Interviewer: A loop histidine, ringed by binder side chains, is the most distinctive residue of this site. The target is a CULT domain-containing protein from Pseudomonadota, and the binder is a nanobody, numbered sequentially rather than by an antibody scheme.

Target sequence: MQFVLNHYWFKKNEFETDKRFREERKEDLAKERSKKILCKYCKNHITNMDDAILVEDKHTHTFSNPAGYIYTINCYQSAPGCLVAGESTDEFSWFKGYDWQLAFCNSCHEHLGWLFTNGQQFYALISDRLSQDV

Starting nanobody: QVQLQESGGGSVQAGGSLRLSCVASGSTRIAVLMDWYRQAPGKQRELVAGISDDGEIVYGDFVKGRFTISRDNAKNTVYLQMDSLKPEDTAVYYCAAIVPLPTPTPDRYWGHGTQVTVSS

Structure prediction before any mutation:
């Protein structure tokens, strides 16, 4: 459910952005105009929909950790609302060749996901800990 | 098992000062975040101040320069210097620590809380 909804929404937004440029009826689409992605707990600005990327051909991934917790994450190129903390490590990394560090909301310190680094970097943010600005 | 021990709470008159301390024990790893929260009766718990292992600091908007957070990574201890206290600062203050696990999952631990009472 969560993966399908996030994927559909992402794809729809890309197509609507192209139409938006040609459409003068911005008011009709105003309810979809938000591009901000917020911390669900404190509404701090975390990242933008325009920062969404595909990693290994998917924006949304579902992983379990060795303790059996399941996370559904969305991938972003940048997340300026995150505080990255802790040592970088490749232990149990979900993305081959990447090290990870913990990423927290820089305003309320809730755990939002991870920064993955391999000469390049991206954020994997837990989808049910984010909300979209309307 | 990480345990947090707060100290330094108490009663003061408005305009006074208190210094809270919190020691994290039971882990060989440095906490990546050490935070102070507070909760007054009938209100939601709110972040007062937080500090990361490399010294990045956040304060709640209501602090307005009156409080100073610091930490000693070698002792896994966080401090909150509270100056210019107001009656609305009356609350139970909780220490929280986020300790990395050997997995990509953090644990958040809470202290038992320490009462701060500011009288007019």
């Amino acid at each position: 459910m969560q993966f399908v909804l996030n994927h559909y929404w992402f794809k729809k937004n890309e197509f609507e952005t192209d139409k938006r440029f040609r459409e003068e009826r911005k008011e009709d689409l105003a309810k979809e105009r938000s591009k901000k992605i917020l911390c669900k707990y404190c509404k701090n600005h975390i990242t933008n929909m325009d920062d969404a990327i595909l990693v290994e051909d998917k924006h949304t991934h579902t992983f379990s950790n060795p303790a059996g917790y399941i996370y559904t994450i969305n991938c972003y190129q940048s997340a300026p609302g995150c505080l990255v903390a802790g040592e970088s490590t490749d232990e149990f990394s979900w993305f081959k060749g990447y090290d990870w560090q913990l990423a927290f909301c820089n305003s309320c310190h809730e755990h939002l996901g991870w920064l993955f680094t391999n000469g390049q970097q991206f954020y994997a943010l837990i989808s049910d800990r984010l909300s979209q600005d309307v | 098992q990480v345990q947090l021990q707060e100290s330094g709470g108490g009663s003061v008159q408005a305009g006074g000062s208190l210094r809270l301390s919190c020691v994290a024990s039971g882990s060989t790893r440095i906490a990546v975040l050490m935070d102070w929260y507070r909760q007054a009766p009938g209100k939601q718990r709110e972040l007062v101040a937080g500090i990361s292992d490399d010294g990045e600091i956040v304060y709640g908007d209501f602090v307005k320069g009156r409080f100073t957070i610091s930490r000693d990574n070698a002792k896994n201890t966080v401090y909150l210097q509270m100056d210019s206290l107001k009656p609305e600062d009356t609350a139970v203050y909780y220490c929280a620590a986020i300790v990395p696990l050997p997995t990509p999952t953090p644990d958040r631990y809470w202290g038992h809380g320490t009462q701060v009472t500011v009288s007019s």

How are mutations to the nanobody judged?

Designer: Each trial is compared with the baseline, the best design so far. All structures and effects on binding are computed, not measured.

Interviewer: Is the Leu33Tyr variant predicted to bind less or more avidly than the baseline?

Designer: Far less avidly. Leu33, in CDR1, lies against the target's Phe104 and that histidine, His109. The tyrosine variant has no reliable modelled position, so crowding by the larger ring is only an inference.

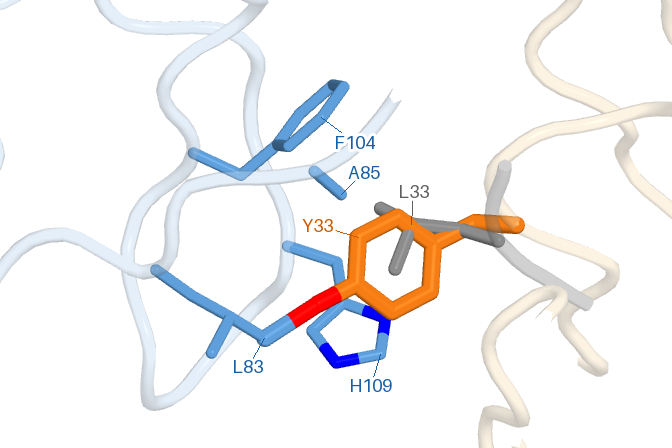
Leu33Tyr, with the old side chain gray, the new one orange, and target residues Leu83, Ala85, Phe104 and His109 blue. The close-ups each come from a single predicted structure, whose polar contacts are dashed; a bond that most other predictions lack is treated as absent in the text.

Interviewer: Would Leu33Ile + Asp35Phe be expected to raise or lower binding?

Designer: Lower it sharply, most likely. Asp35, also in CDR1, hydrogen-bonds to target His109, which a phenylalanine side chain cannot do, and isoleucine changes the shape at 33. No convincing complex emerges, and either mutation could be responsible.

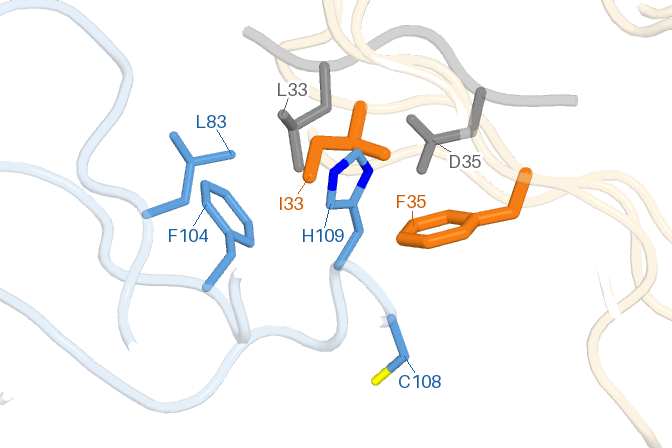
Leu33Ile + Asp35Phe beside target Phe104, Cys108 and His109.

Interviewer: Is modelled binding better with Gly50Asn + Thr105Met?

Designer: No, much worse. Gly50 in CDR2 only grazes target His109, while Thr105 in CDR3 hydrogen-bonds to target Asn65 and Tyr71. Methionine lacks the hydroxyl, and asparagine may need more room than is available, but the variant's placement is too uncertain to tell.

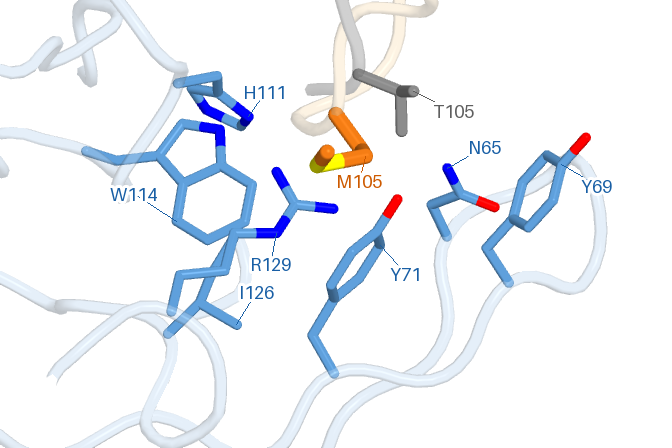
Thr105Met with target Asn65, Tyr69 and Tyr71.

Interviewer: Say whether Leu33Val + Asp35Tyr raises predicted binding.

Designer: It doesn't; it lowers it greatly. Valine has less reach toward target Phe104, and tyrosine replaces the compact carboxylate at target His109 with a bulky ring. Again there is no dependable structure, though the results suggest the original pair suits this patch.

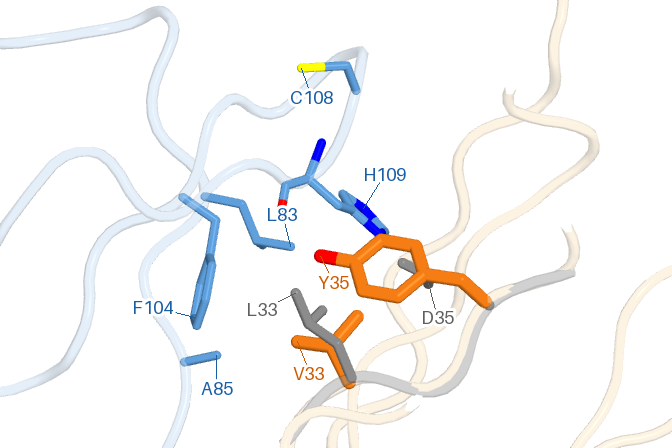
Leu33Val + Asp35Tyr laid onto the earlier design's pose, near target Phe104, Cys108 and His109.

Interviewer: Choose one label for Pro102Ile + Arg108Ala: beneficial, detrimental or neutral.

Designer: Detrimental, by prediction. In CDR3, Pro102 skims target Glu91 and Phe92, and isoleucine makes fuller contact with Phe92. Alanine, however, gives up Arg108's hydrogen bond to the backbone of target His109. That loss may outweigh the added packing.

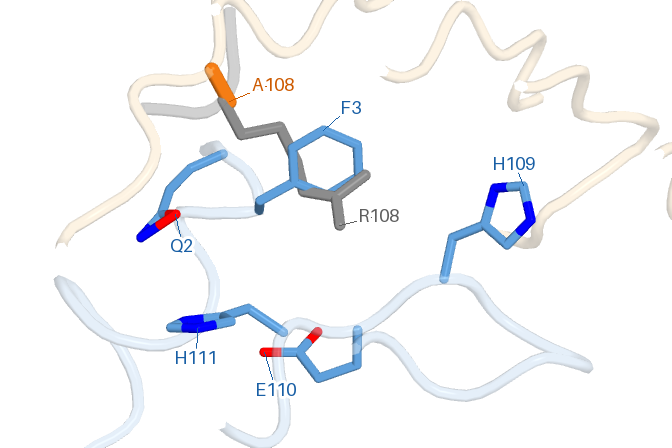
Arg108Ala with target His109, Glu110 and His111.

Interviewer: Tell me plainly whether Ile98Val helps or harms.

Designer: It helps predicted binding, and Val98 joins the baseline. This CDR3 residue rests on target Phe104 before and after, so the contacts don't explain the gain. Perhaps a branched side chain one carbon smaller fits more easily against the ring.

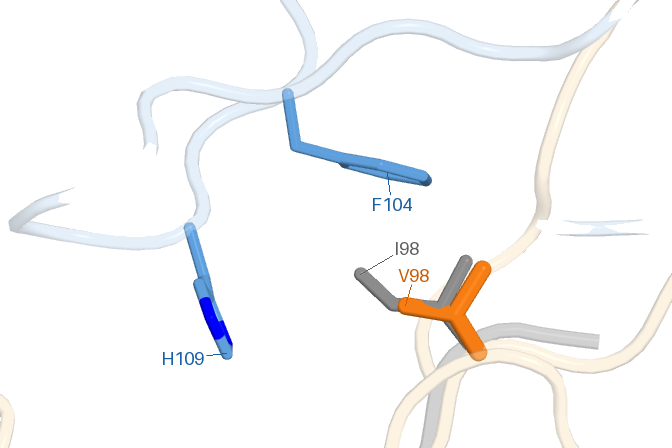
Ile98Val beside target Phe104 and His109.

Interviewer: Should the Pro102Lys + Pro104Leu variant bind less or more avidly?

Designer: More avidly, the prediction says, so both are carried forward. Pro104 in CDR3 contacts target Asn65, Phe92, Trp100 and Trp114. Leucine trades Asn65 for Trp94 and keeps the hydrogen bond from its backbone to Trp114, plausibly filling this aromatic pocket better. Lys102 lies along target Glu91, bringing positive charge to an acidic loop. Nearby, binder Thr103 gains a backbone hydrogen bond to target Asn65, while Thr105 leaves target Tyr69. This trial alone cannot divide the credit.

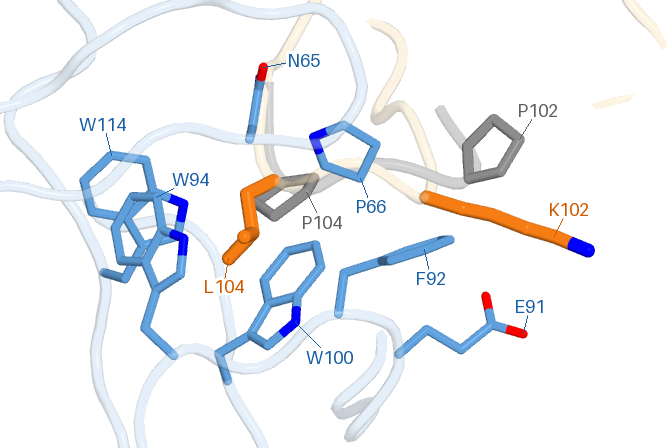
Pro102Lys + Pro104Leu among target Glu91, Phe92, Trp94, Trp100 and Trp114.

Interviewer: Relative to that baseline, would Val58Asn + Thr105Gly be expected to raise or lower binding?

Designer: Lower it, most likely. In CDR2, position 58 exchanges packing against target His109 for hydrogen bonds to the backbone of Asn106 and Ser107. Glycine forfeits Thr105's bonds to target Asn65 and Tyr71 and may loosen the loop, which could cost more than asparagine supplies.

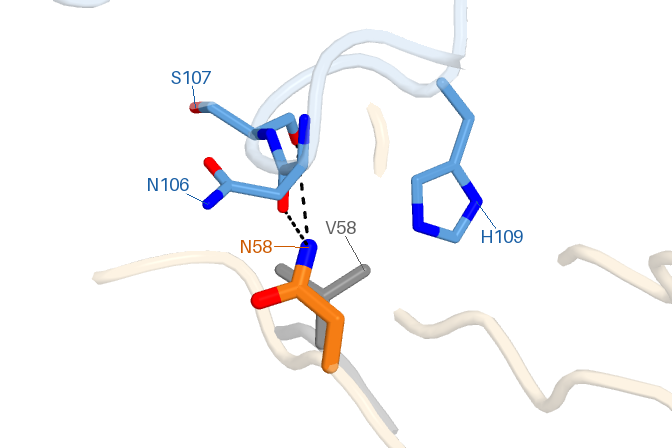
Val58Asn with target Asn106, Ser107 and His109.

Interviewer: Does the nanobody bind better in the model with Leu104Val + Pro106Arg?

Designer: No, far worse. The shorter valine keeps only target Phe92, losing all three tryptophans and the hydrogen bond to Trp114. At 106, also in CDR3, proline sits against target Leu102 and His111, whereas arginine meets Leu102 and Trp100. Binder Thr103 and Thr105 each lose a hydrogen bond too. An underfilled pocket, a reshaped loop or both could be the cause.

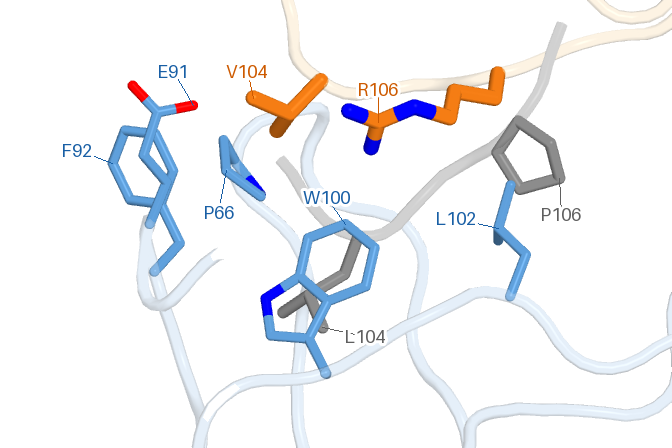
Leu104Val + Pro106Arg, with the old binder laid onto the new pose, near target Phe92, Trp100 and Leu102.

Interviewer: Say whether Val58Asn + Pro100Ser raises computed binding.

Designer: It does, and both enter the baseline. Here Asn58 hydrogen-bonds to target His109, which valine could only lean on. Position 100 in CDR3 stays at the fringe, near target Leu102. Elsewhere, binder Val32 reaches target Leu102, Asp53 bonds to the backbone of target Gly86, and Lys102 meets target Thr89, although Thr103 loses its bond to target Asn65. Removing the proline may let the loop resettle. Neither mutation is isolated, but Thr105Gly now looks the likelier cause of the decline with Val58Asn + Thr105Gly.

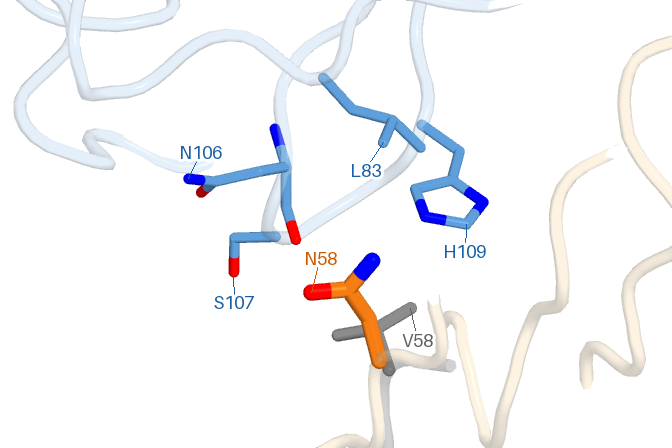
Val58Asn beside target Leu83, Asn106, Ser107 and His109.

Interviewer: Which label fits Asp53Glu + Leu104Pro: beneficial, detrimental or neutral?

Designer: Strongly detrimental in the prediction. Glutamate, one carbon longer than Asp53 in CDR2, loses the bond to target Gly86 and merely brushes that loop. Proline retains leucine's partners and adds target Pro66, though its small ring may fill the pocket less fully. Binder Val32 comes away from target Leu102 and Phe104, and Asn58 switches from target His109 to the backbone of Asn106 and Ser107. Either mutation could be behind the drop.

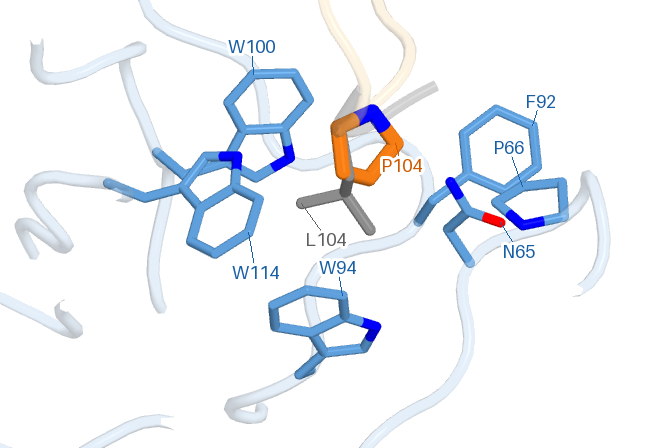
Leu104Pro among target Pro66, Phe92, Trp94, Trp100 and Trp114.

Interviewer: Tell me plainly whether Ser100Gly + Thr105Leu helps or harms modelled binding.

Designer: It harms it. Position 100 has little contact either way. Leucine at 105 leans on target Tyr69 but cannot replace threonine's hydrogen bonds to Asn65 and Tyr71. Binder Asn58 also loses its bond to target His109, and Lys102 loses the salt bridge it makes to target Glu87 in the baseline. The spot around 105 seems to prefer a hydroxyl to hydrophobic bulk, although glycine's flexibility may contribute.

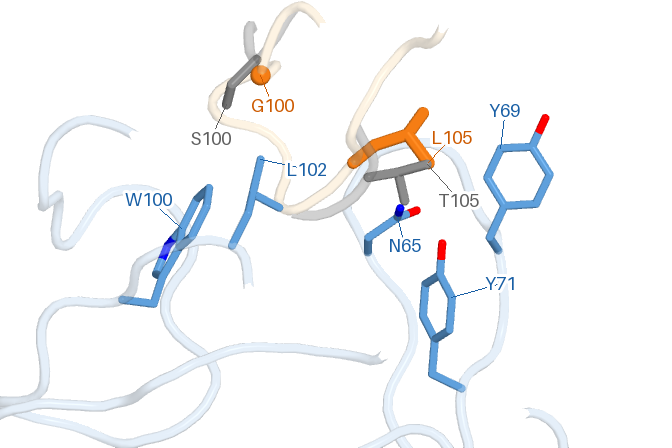
Ser100Gly + Thr105Leu with target Asn65, Tyr69, Tyr71 and Leu102.

Interviewer: Is the Thr103Ser + Pro106Ala variant expected to bind less or more avidly?

Designer: Less avidly. The mutated residues' own contacts don't show why: serine still touches target Pro66, and alanine keeps target Leu102 and His111 while adding Phe104. Between them, however, binder Leu104 loses its hydrogen bond to target Trp114, and Thr105 its bond to target Tyr71. Threonine's branch and proline's ring both restrict the backbone, so they may hold this stretch of CDR3 in shape.

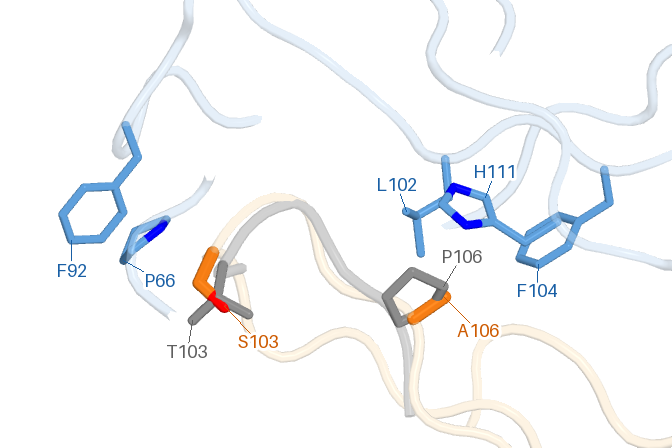
Thr103Ser + Pro106Ala near target Pro66, Leu102, Phe104 and His111.

Interviewer: Would Thr103Gln + Arg108Asn be expected to raise or lower binding?

Designer: Lower it a great deal, most likely. Glutamine keeps target Pro66 and extends to Phe92, but the short asparagine finds no lasting partner where Arg108 bonds to the backbone of target His109. Binder Lys102 also slips off target Thr89 and Glu91. Both trials that remove Arg108 fare worse, which suggests its reach matters, though neither changes it alone.

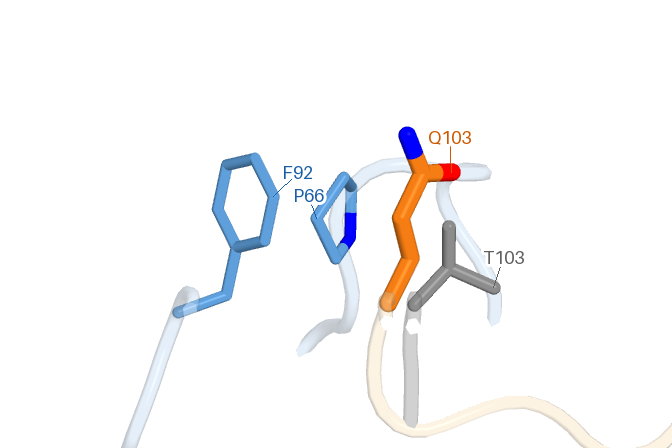
Thr103Gln beside target Pro66 and Phe92.

Interviewer: Is predicted binding better with Val32Ser?

Designer: No, worse. Val32 in CDR1 covers target Ala85, Gly86, Leu102 and Phe104, and serine retains only Ala85. With one mutation, the decline belongs to this position. A small polar side chain probably leaves this hydrophobic patch poorly covered.

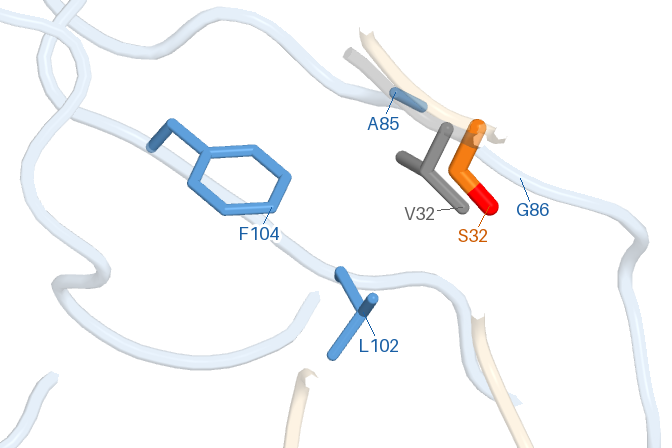
Val32Ser with target Ala85, Gly86, Leu102 and Phe104.

Interviewer: Say whether Leu104Pro by itself raises computed binding.

Designer: It doesn't; it lowers it steeply. Proline keeps most of the pocket, including the hydrogen bond to target Trp114, but no longer reaches Trp94. Binder Lys102 loses target Glu87 and Thr89, while Thr105 regains target Tyr69. This isolates the value of leucine in the baseline: it plausibly both fills the pocket and lets the loop present the lysine. It also means Asp53Glu need not be to blame for the earlier drop.

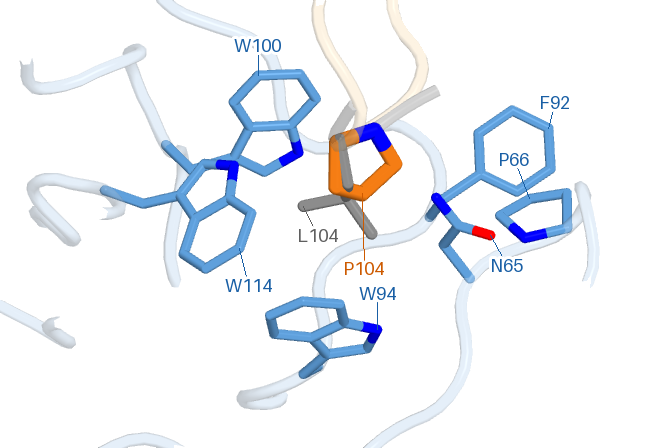
Leu104Pro with target Asn65, Phe92, Trp94, Trp100 and Trp114.

Interviewer: Choose one label for Lys102Arg + Pro106Gln: beneficial, detrimental or neutral.

Designer: Detrimental, as modelled. Arginine keeps the salt bridge to target Glu87, adds one to Glu91 and hydrogen-bonds to Thr89, while glutamine retains proline's partners, target Leu102 and His111. The losses lie elsewhere: binder Leu104 and Thr105 both let go of target Asn65, and Val32 leaves target Leu102. Losing the rigid proline may cost more than the new polar contacts return, but arginine alone is untested.

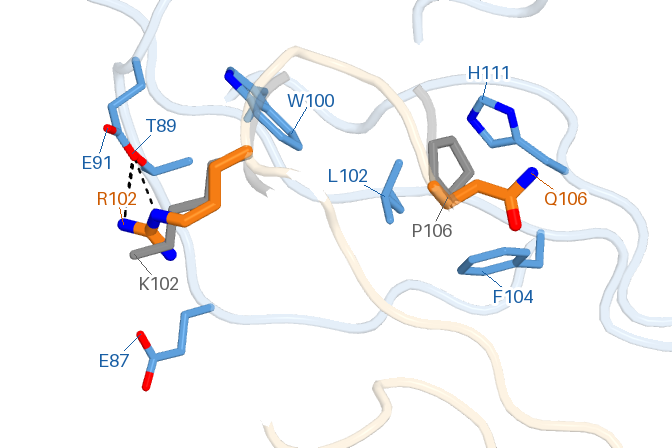
Lys102Arg + Pro106Gln with target Glu87, Thr89, Glu91, Leu102 and His111.

Interviewer: Tell me plainly whether Ser100Ile + Pro106Gly helps or harms.

Designer: It harms predicted binding severely. Isoleucine settles against target Trp100 and Leu102, which serine only grazes. Glycine, though, loses target His111 and scarcely reaches Leu102, and binder Lys102 parts from target Glu87 and Thr89. Arginine, alanine, glutamine and glycine at 106 all appear in poorer variants. Each has a companion mutation, but together they suggest that proline braces the loop.

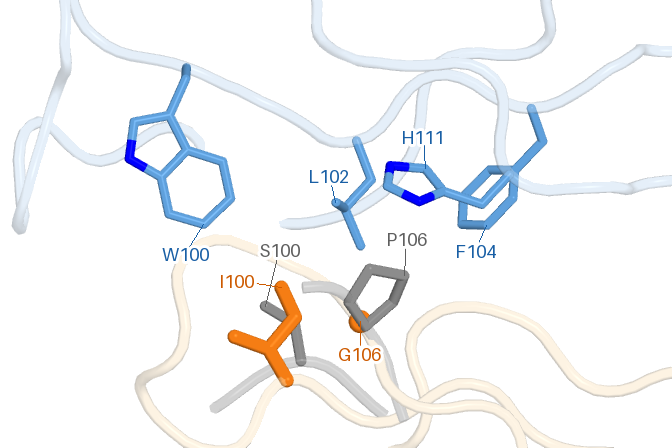
Ser100Ile + Pro106Gly near target Trp100, Leu102, Phe104 and His111.

Interviewer: Which design is best overall?

Designer: The one carrying Val58Asn + Ile98Val + Pro100Ser + Pro102Lys + Pro104Leu. It is predicted to bind far better than the starting nanobody, and its interface is modelled with confidence.

Final nanobody: QVQLQESGGGSVQAGGSLRLSCVASGSTRIAVLMDWYRQAPGKQRELVAGISDDGEINYGDFVKGRFTISRDNAKNTVYLQMDSLKPEDTAVYYCAAVVSLKTLTPDRYWGHGTQVTVSS

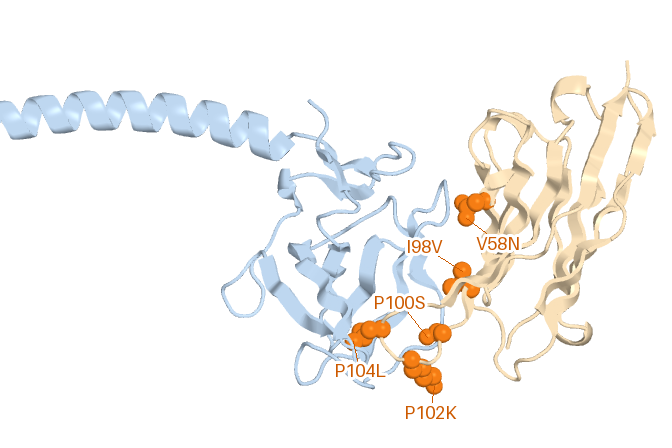
The whole final complex, with the target pale blue, the binder pale orange, and the side chains that differ from the start as orange spheres.

Interviewer: What does this target want from a binder?

Designer: The predictions most clearly favor well-fitted aliphatic side chains, each supported by a single mutation. Binder Leu104 occupies the pocket of target Phe92, Trp94, Trp100 and Trp114, while Val32 and Val98 cover the patch around target Phe104. Leu33 serves that patch much better than tyrosine.

The polar preferences rest on paired mutations and are less certain. Target His109 is best met by hydrogen bonds from binder Asp35 and Asn58, with Arg108 reaching its backbone. The predictions also favor threonine at 105 for target Asn65 and Tyr71, lysine at 102 for the acidic loop around target Glu87, and proline at 106, probably for rigidity.

They argue against aromatic rings at binder positions 33 and 35, serine at 32, shorter side chains at 104, and giving up the hydroxyl at 105 or the arginine at 108. Extra contacts seem a poor trade when they unsettle the CDR3 stretch that holds Leu104 in its pocket.